The target is the plasmid stabilization system protein from Calycomorphotria hydatis.

Target sequence: MSMYRIRVMPKARRQIEQITQWYHEQASSDVAETWYSGLVDSLDALTERPDRFDLAREDDAVPFELRAMLYGSGKKRNYRVLYTIQDTEVVVLAVRHVARRDLTIDDLQDA

Starting nanobody, numbered sequentially along the chain: QVQLQESGGGLVQAGGSLRLSCAASGNISEFFLMGWYRQAPGKEREFVAAITSGGRAYYADSVKGRFTISRDNAKNTVYLQMNSLKPEDTAVYYCASIFYGYWGQGTQVTVSS

Modelled complex:
Amino acid sequence: MSMYRIRVMPKARRQIEQITQWYHEQASSDVAETWYSGLVDSLDALTERPDRFDLAREDDAVPFELRAMLYGSGKKRNYRVLYTIQDTEVVVLAVRHVARRDLTIDDLQDA
Amino acid sequence: QVQLQESGGGLVQAGGSLRLSCAASGNISEFFLMGWYRQAPGKEREFVAAITSGGRAYYADSVKGRFTISRDNAKNTVYLQMNSLKPEDTAVYYCASIFYGYWGQGTQVTVSS
């Protein structure tokens, strides 16, 4: 019934681009494209019931509900997609490897 | 492109108060997270306060209880009320649209003892 629009913030977009380029350089164009297209499909899936994923462990470090979706193109789900739901939008704030330290409010700034 | 312009800085005695304003050229209701940062000479820029479009605020520990961030979407303005000022609060204060990376030019706050 309810459909959300997906909005990817500039920092998250750059993180996606950096990860995609890393796969291109360290593996192949095919691996990079598979990772990227799989991520886009996973983000599109958030257009329905985006509240089905749990609050992120960093939720108390920001003044809004922060949720995490795990993603990976291979056998491991090794990336966290961090987002918030605002009215009728899903706002994607970061895409980070699961091993990175907890996100802080300073990590959200785009410069 | 959005322009942010801070005002309200100045020289104030310790224990005093100042109110900073940040005027935006665009509709700030579209900026989910607005905030204030500050930078003292020779130091890294540090987070001060943030406020969501819904009015929920978040503060650095060093200013909690003394500073209050607010926003008036109708006036396209974000405010920072600074009470009980200390010499350590001396800095250039910057307004920011945190997610989009828009920054003002800064306003100087100097707190003398």
């Amino acid at each position: 019934m309810s459909m959300y629009r997906i909005r990817v913030m500039p920092k998250a977009r750059r993180q996606i681009e950096q990860i995609t380029q890393w796969y291109h350089e360290q593996a192949s164009s095919d691996v990079a494209e598979t990772w990227y297209s799989g991520l886009v499909d996973s983000l599109d899936a958030l257009t329905e019931r985006p509240d089905r994923f749990d609050l992120a462990r960093e939720d108390d470090a920001v003044p809004f509900e922060l949720r995490a979706m795990l993603y990976g193109s291979g056998k491991k789900r090794n990336y966290r997609v961090l987002y918030t739901i605002q009215d009728t939008e899903v706002v994607v704030l970061a895409v980070r490897h699961v091993a990175r330290r907890d996100l802080t409010i300073d990590d959200l700034q785009d410069a | 492109q959005v322009q942010l312009q801070e005002s309200g800085g100045g020289l104030v005695q310790a224990g005093g108060s100042l109110r900073l304003s940040c005027a935006a050229s665009g509709n700030i209701s579209e900026f989910f997270l607005m905030g204030w940062y500050r930078q003292a000479p020779g130091k890294e820029r540090e987070f001060v306060a943030a406020i969501t479009s819904g009015g929920r605020a978040y503060y650095a520990d060093s200013v909690k209880g003394r500073f209050t961030i607010s926003r008036d979407n109708a006036k396209n303005t974000v405010y920072l009320q600074m009470n009980s000022l200390k010499p350590e609060d001396t800095a250039v204060y910057y307004c920011a649209s945190i997610f989009y990376g828009y920054w003002g030019q800064g306003t100087q706050v100097t707190v003398s003892s």

All structures here were predicted, and every effect on binding was judged from those models rather than measured.

Under Arg56Val + Tyr100Lys, the interface with the target was predicted to become far weaker. In the starting nanobody, Arg56 of CDR2 lay against the target's Pro63, while Tyr100 of CDR3 hydrogen-bonded to the target's Arg7 and rested on its Met9. The mutant could not be placed reliably. A lysine near Arg7 might have been repelled, but the two substitutions could not be judged separately.

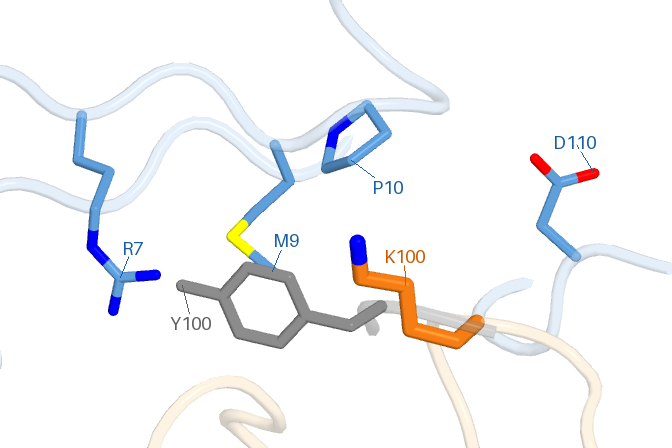
Tyr100Lys near the target's Arg7, Met9, Pro10 and Asp110, with the old side chain in gray, the new one in orange and target residues in blue. Throughout, dashed lines are the polar contacts of just the one model drawn; some don't hold up in repeat predictions, and the text doesn't count them.

The Tyr100His mutant's predicted affinity was lower than that of the running best, still the starting nanobody, and its position on the target was uncertain. Histidine keeps a ring, but a smaller, more polar one, which probably could neither cover the target's Met9 as well nor reach Arg7 as the tyrosine had.

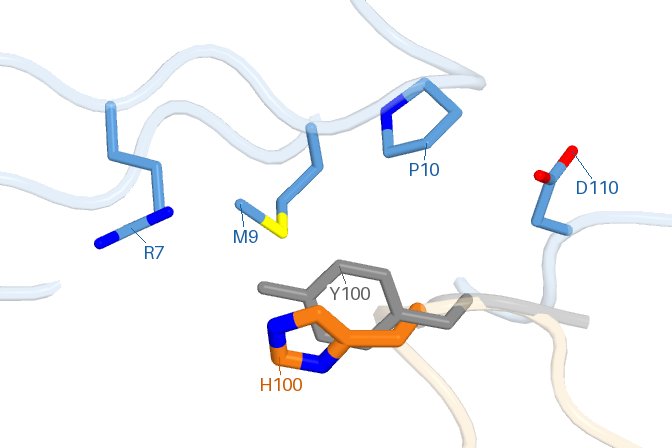
Tyr100His with the target's Arg7, Met9, Pro10 and Asp110.

For the binder carrying Tyr100Trp, the modelled association was about on par with the running best. The indole gave up the hydrogen bond to the target's Arg7 and lay against Arg7, Met9 and Pro10, while the binder's Tyr58 gained a hydrogen bond to the backbone of target Ala61. A broad aromatic face apparently served as well as the hydroxyl's bond. Tyr100 stayed.

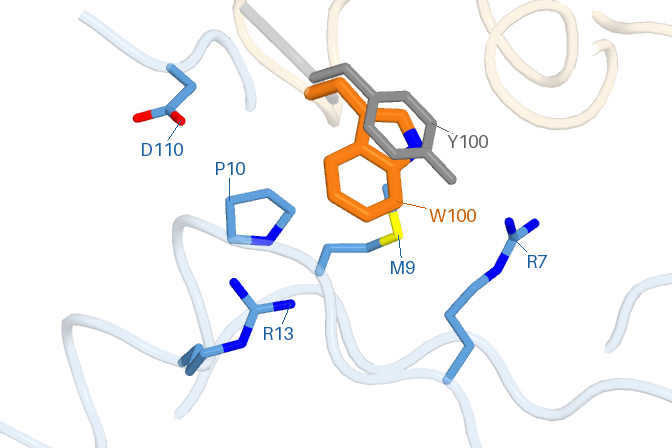
Tyr100Trp with the target's Arg7, Met9, Pro10, Arg13 and Asp110.

In the Ile98Ala mutant, computed binding was weaker than in the running best. Ile98 of CDR3 had leaned on the target's Leu108 and Gln109 and made a main-chain hydrogen bond with the backbone of Asp110. No dependable model of the complex emerged. Alanine can still form such a bond, so the likelier loss was the branched side chain's hydrophobic bulk.

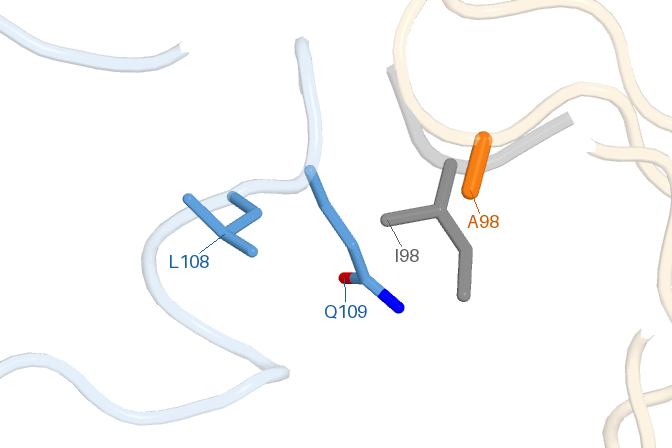
Ile98Ala beside the target's Leu108 and Gln109.

The interface after Tyr58Gly was predicted to be about as stable as before. This CDR2 tyrosine had covered the target's Ala61, Pro63 and Ile105, whereas glycine only grazed Pro63. Losing so much contact at no clear cost suggested that the ring contributed little on balance. The substitution was not kept.

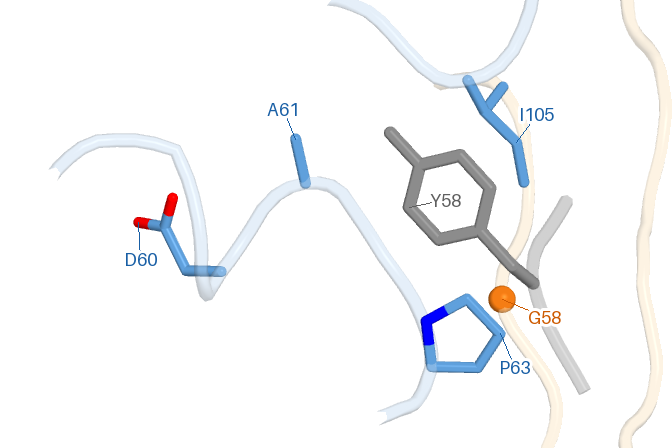
Tyr58Gly with the target's Asp60, Ala61, Pro63 and Ile105.

The computed effect of Phe99Tyr on binding was unfavorable. Phe99 of CDR3 sat in a hydrophobic patch formed by the target's Met9, Phe64, Leu93 and Leu108, and with tyrosine the binder had no well-defined placement. The added hydroxyl presumably crowded the patch or had to shed its water without finding a partner.

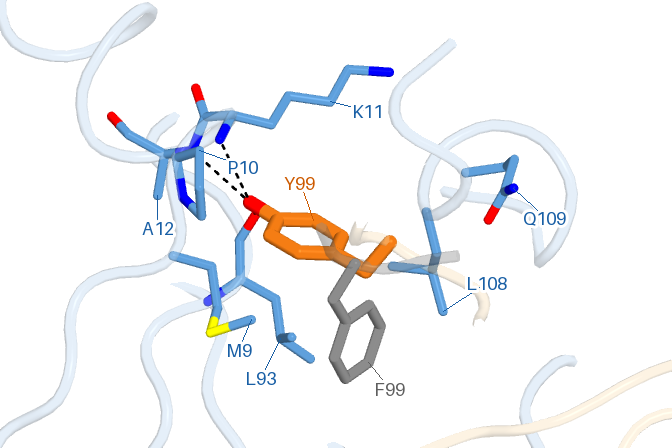
Phe99Tyr among target residues including Met9, Leu93 and Leu108.

Under Leu33Asn, the modelled interface became weaker. Leu33 of CDR1 had made only glancing contact with the target's Pro63, Phe64 and Leu108, yet the mutant could not be positioned with any certainty. A polar amide may have been ill suited to these nonpolar neighbors, or the leucine may have been supporting the binder's own loops.

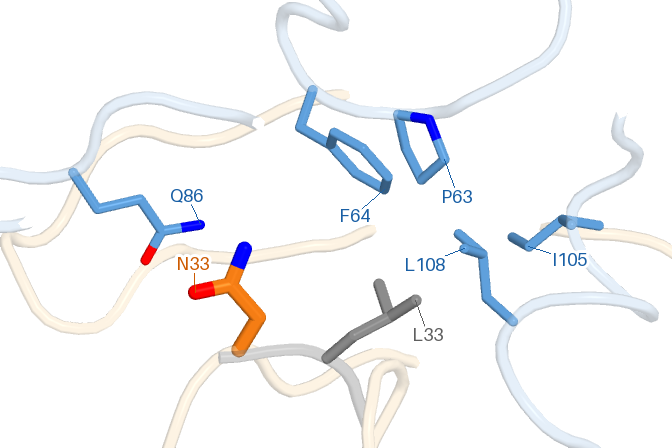
Leu33Asn with the target's Pro63, Phe64, Gln86, Ile105 and Leu108.

The Phe32Val + Ile98Tyr mutant seemed, by prediction, to have lower affinity than the running best. It shrank the CDR1 residue that had rested on the target's Phe64 and Gln86, and put a bulky ring where Ile98 had met the target's Leu108 and Gln109. Either could have spoiled the fit, and the model was too uncertain to say which.

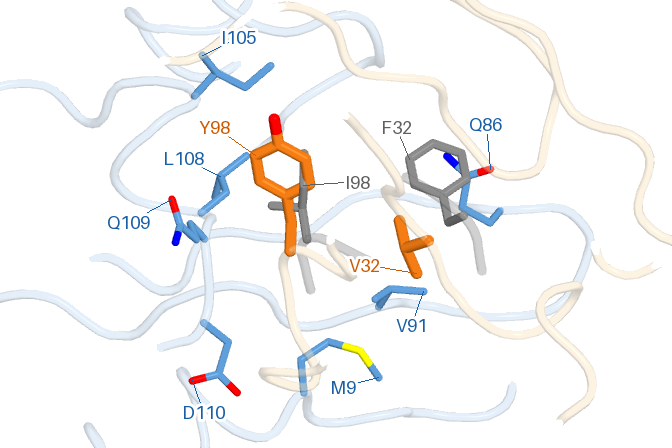
Phe32Val + Ile98Tyr with target residues including Gln86, Val91, Leu108 and Gln109.

For the binder carrying Phe32Leu, the predicted association was favored, and it became the running best. The binder shifted on the target, and Leu32 met Arg7 and Val91 instead of Phe64 and Gln86. The binder's Thr52 and the backbone of its Gly54 gained hydrogen bonds to target Asp87, and Phe99 reached target Thr84. In exchange, binder Phe47, Phe99 and Trp103 lost contact with target Ile105, Met9 and Gln109, respectively. The smaller, more flexible hydrophobe probably let the whole nanobody settle differently.

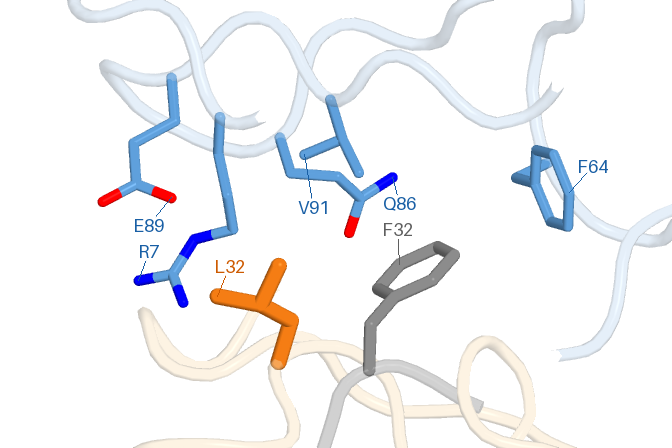
Phe32Leu with the target's Arg7, Phe64, Gln86, Glu89 and Val91.

In the Tyr58Leu + Gly101Ser mutant, modelled binding was stronger than in the running best, and both substitutions were carried forward. Tyr58 had by then been lying on the target's Pro63 and Phe64; leucine fitted against Ala61, Pro63 and Ile105, a nonpolar surface suited to an aliphatic side chain. In CDR3, Gly101 had only brushed the target's Gln109 and Asp110, whereas serine sat against Asp110 and hydrogen-bonded to its backbone.

The binder moved again. Its Ser29 backbone bonded to target Arg7, its Leu33 settled on Pro63, and its Phe47 returned from Pro63 to Ile105, while Leu32 left Arg7 and Thr52 lost its bond to Asp87. This mutant alone could not apportion the gain between the substitutions.

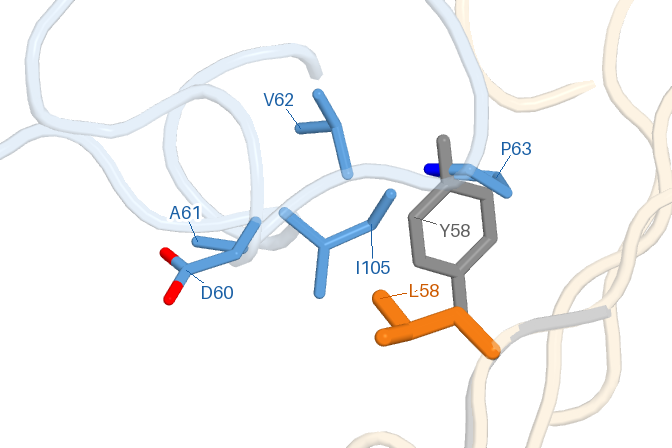
Tyr58Leu with the target's Asp60, Ala61, Val62, Pro63 and Ile105, the old binder superimposed on the new pose.

The interface after Arg56Gly was computed to be more stable, making this the running best. Arginine had lain against the target's Pro63, which glycine scarcely reached. The binder's Phe99 also lost a contact with target Val91, and Ser101 no longer pressed on Asp110, though its hydrogen bond remained. These losses do not explain the gain; perhaps glycine eased the CDR2 turn or spared the cost of confining a long, charged side chain.

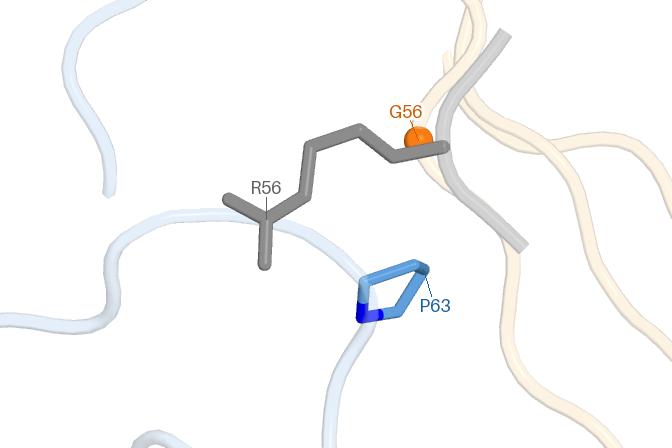
Arg56Gly beside the target's Pro63.

The predicted effect of Leu58His on binding was strongly unfavorable. Histidine kept the leucine's contacts with the target's Ala61, Pro63 and Ile105 and even added a hydrogen bond to the Ala61 backbone, so the contacts alone do not account for the drop. Burying a polar imidazole against this nonpolar surface may have cost more than the bond repaid.

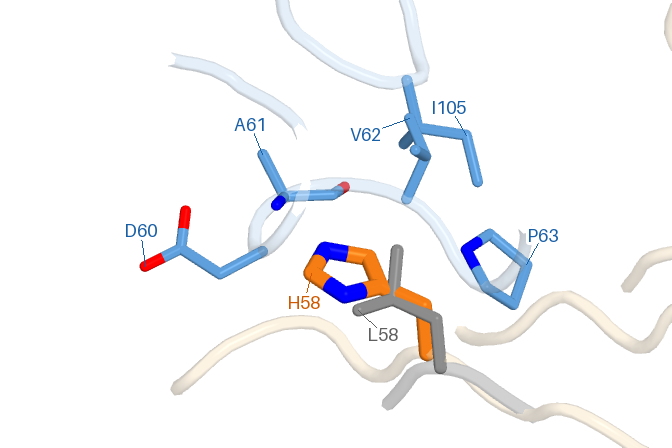
Leu58His with the target's Asp60, Ala61, Val62, Pro63 and Ile105.

Under Phe99Leu, the modelled interface became neither clearly stronger nor weaker. Leucine held on to the target's Met9, Leu93 and Leu108 but not Phe64. Elsewhere, the binder's Leu32 reached target Gln86 and its Tyr37 hydrogen-bonded to Asp106, while the bond from the Ser29 backbone to target Arg7 disappeared. Taken with the tyrosine result, this suggested that the patch needed a wholly nonpolar side chain, not necessarily an aromatic one. Phe99 stayed.

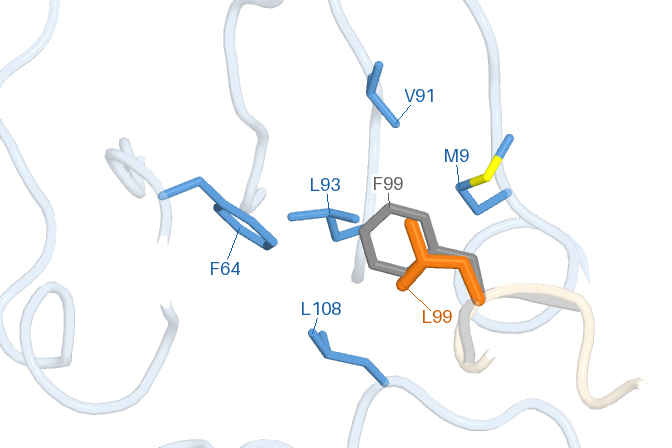
Phe99Leu with the target's Met9, Phe64, Val91, Leu93 and Leu108.

The Ala50Ser + Tyr100Lys mutant's computed affinity was far lower than that of the running best, with no trustworthy placement. Ala50 of CDR2 had just skimmed the target's Ile105, and Tyr100 had been resting on the target's Met9 and Pro10. Both substitutions made these contacts more polar. Lys100 had now appeared in two very poor mutants, which made it a suspect, but it was never tested alone.

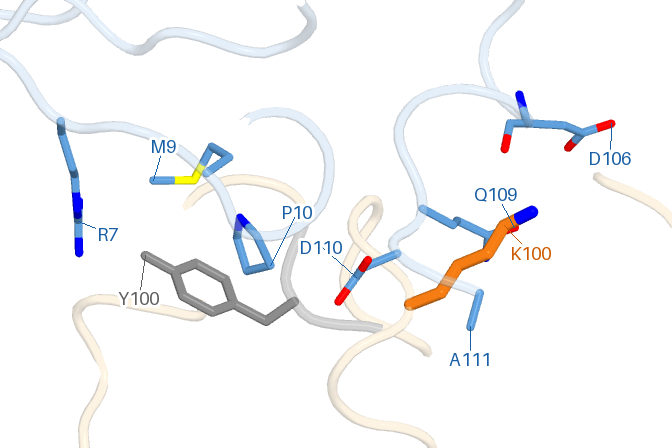
Tyr100Lys with target residues including Arg7, Met9, Pro10 and Asp110, the mutant superimposed on the earlier design's pose.

For the binder carrying Ser101Gly, the predicted association was disfavored relative to the running best. The reversion removed the hydrogen bond to the backbone of target Asp110, leaving only a faint contact. The binder's Leu32 regained target Arg7, and its Ile98 regained Leu108 and Gln109, but these did not compensate. This isolated a contribution from Ser101, most likely through that bond.

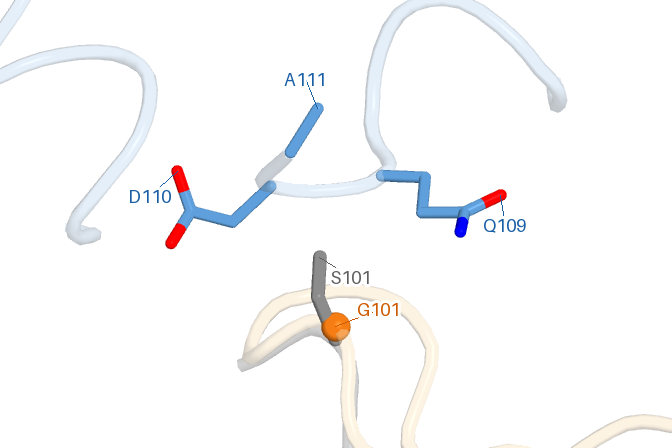
Ser101Gly with the target's Gln109, Asp110 and Ala111.

In the Leu58Asp + Ser101Asn mutant, binding was predicted to be far weaker than in the running best, and the complex could not be modelled reliably. Aspartate put a charge where leucine had covered the target's Ala61, Pro63 and Ile105, close to the like-charged Asp60. The larger asparagine may not have reproduced serine's bond to the backbone of target Asp110. Either or both could have been responsible.

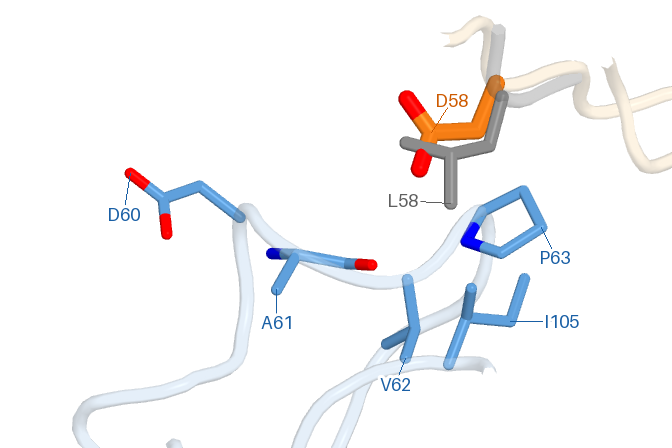
Leu58Asp with the target's Asp60, Ala61, Val62, Pro63 and Ile105.

The best design overall carried Phe32Leu + Arg56Gly + Tyr58Leu + Gly101Ser. Its predicted binding was far better than that of the starting nanobody, and its interface was modelled with confidence.

Final sequence: QVQLQESGGGLVQAGGSLRLSCAASGNISEFLLMGWYRQAPGKEREFVAAITSGGGALYADSVKGRFTISRDNAKNTVYLQMNSLKPEDTAVYYCASIFYSYWGQGTQVTVSS

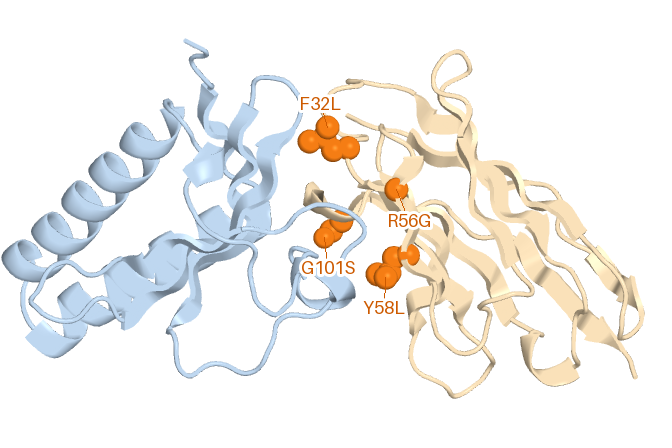
The whole final complex, with the target in pale blue, the binder in pale orange and the side chains that differ from the start as orange spheres.

Against this target, the predictions favor a largely hydrophobic interface with hydrogen bonds at its margins. In CDR3, position 99 wants phenylalanine or leucine for the target's Met9, Leu93 and Leu108, and position 100 a large aromatic, tyrosine or tryptophan, over Met9 and Pro10. Serine is favored at 101, bonding to the backbone of target Asp110. Isoleucine is preferred to alanine at 98, although it was no longer a main contact in the final model.

In CDR1, the models favor leucine at 32, against the target's Val91, and at 33, against Pro63 and Phe64, with the binder's Ser29 bonding to target Arg7. In CDR2, glycine is preferred to arginine at 56, and leucine suits 58, over the target's Ala61, Pro63 and Ile105, though its benefit over tyrosine was never isolated. The binder's Thr52 on Pro63 and Phe64, and framework Phe47 on Ile105 and Tyr37 and Trp103 on Gln109, complete the surface but were never varied.

The predictions mostly disfavor added polarity against the target's nonpolar patches: tyrosine at binder position 99, asparagine at 33, and histidine at 58 or 100. Lysine at 100 and aspartate at 58 also look unwise, though each was seen only alongside another substitution.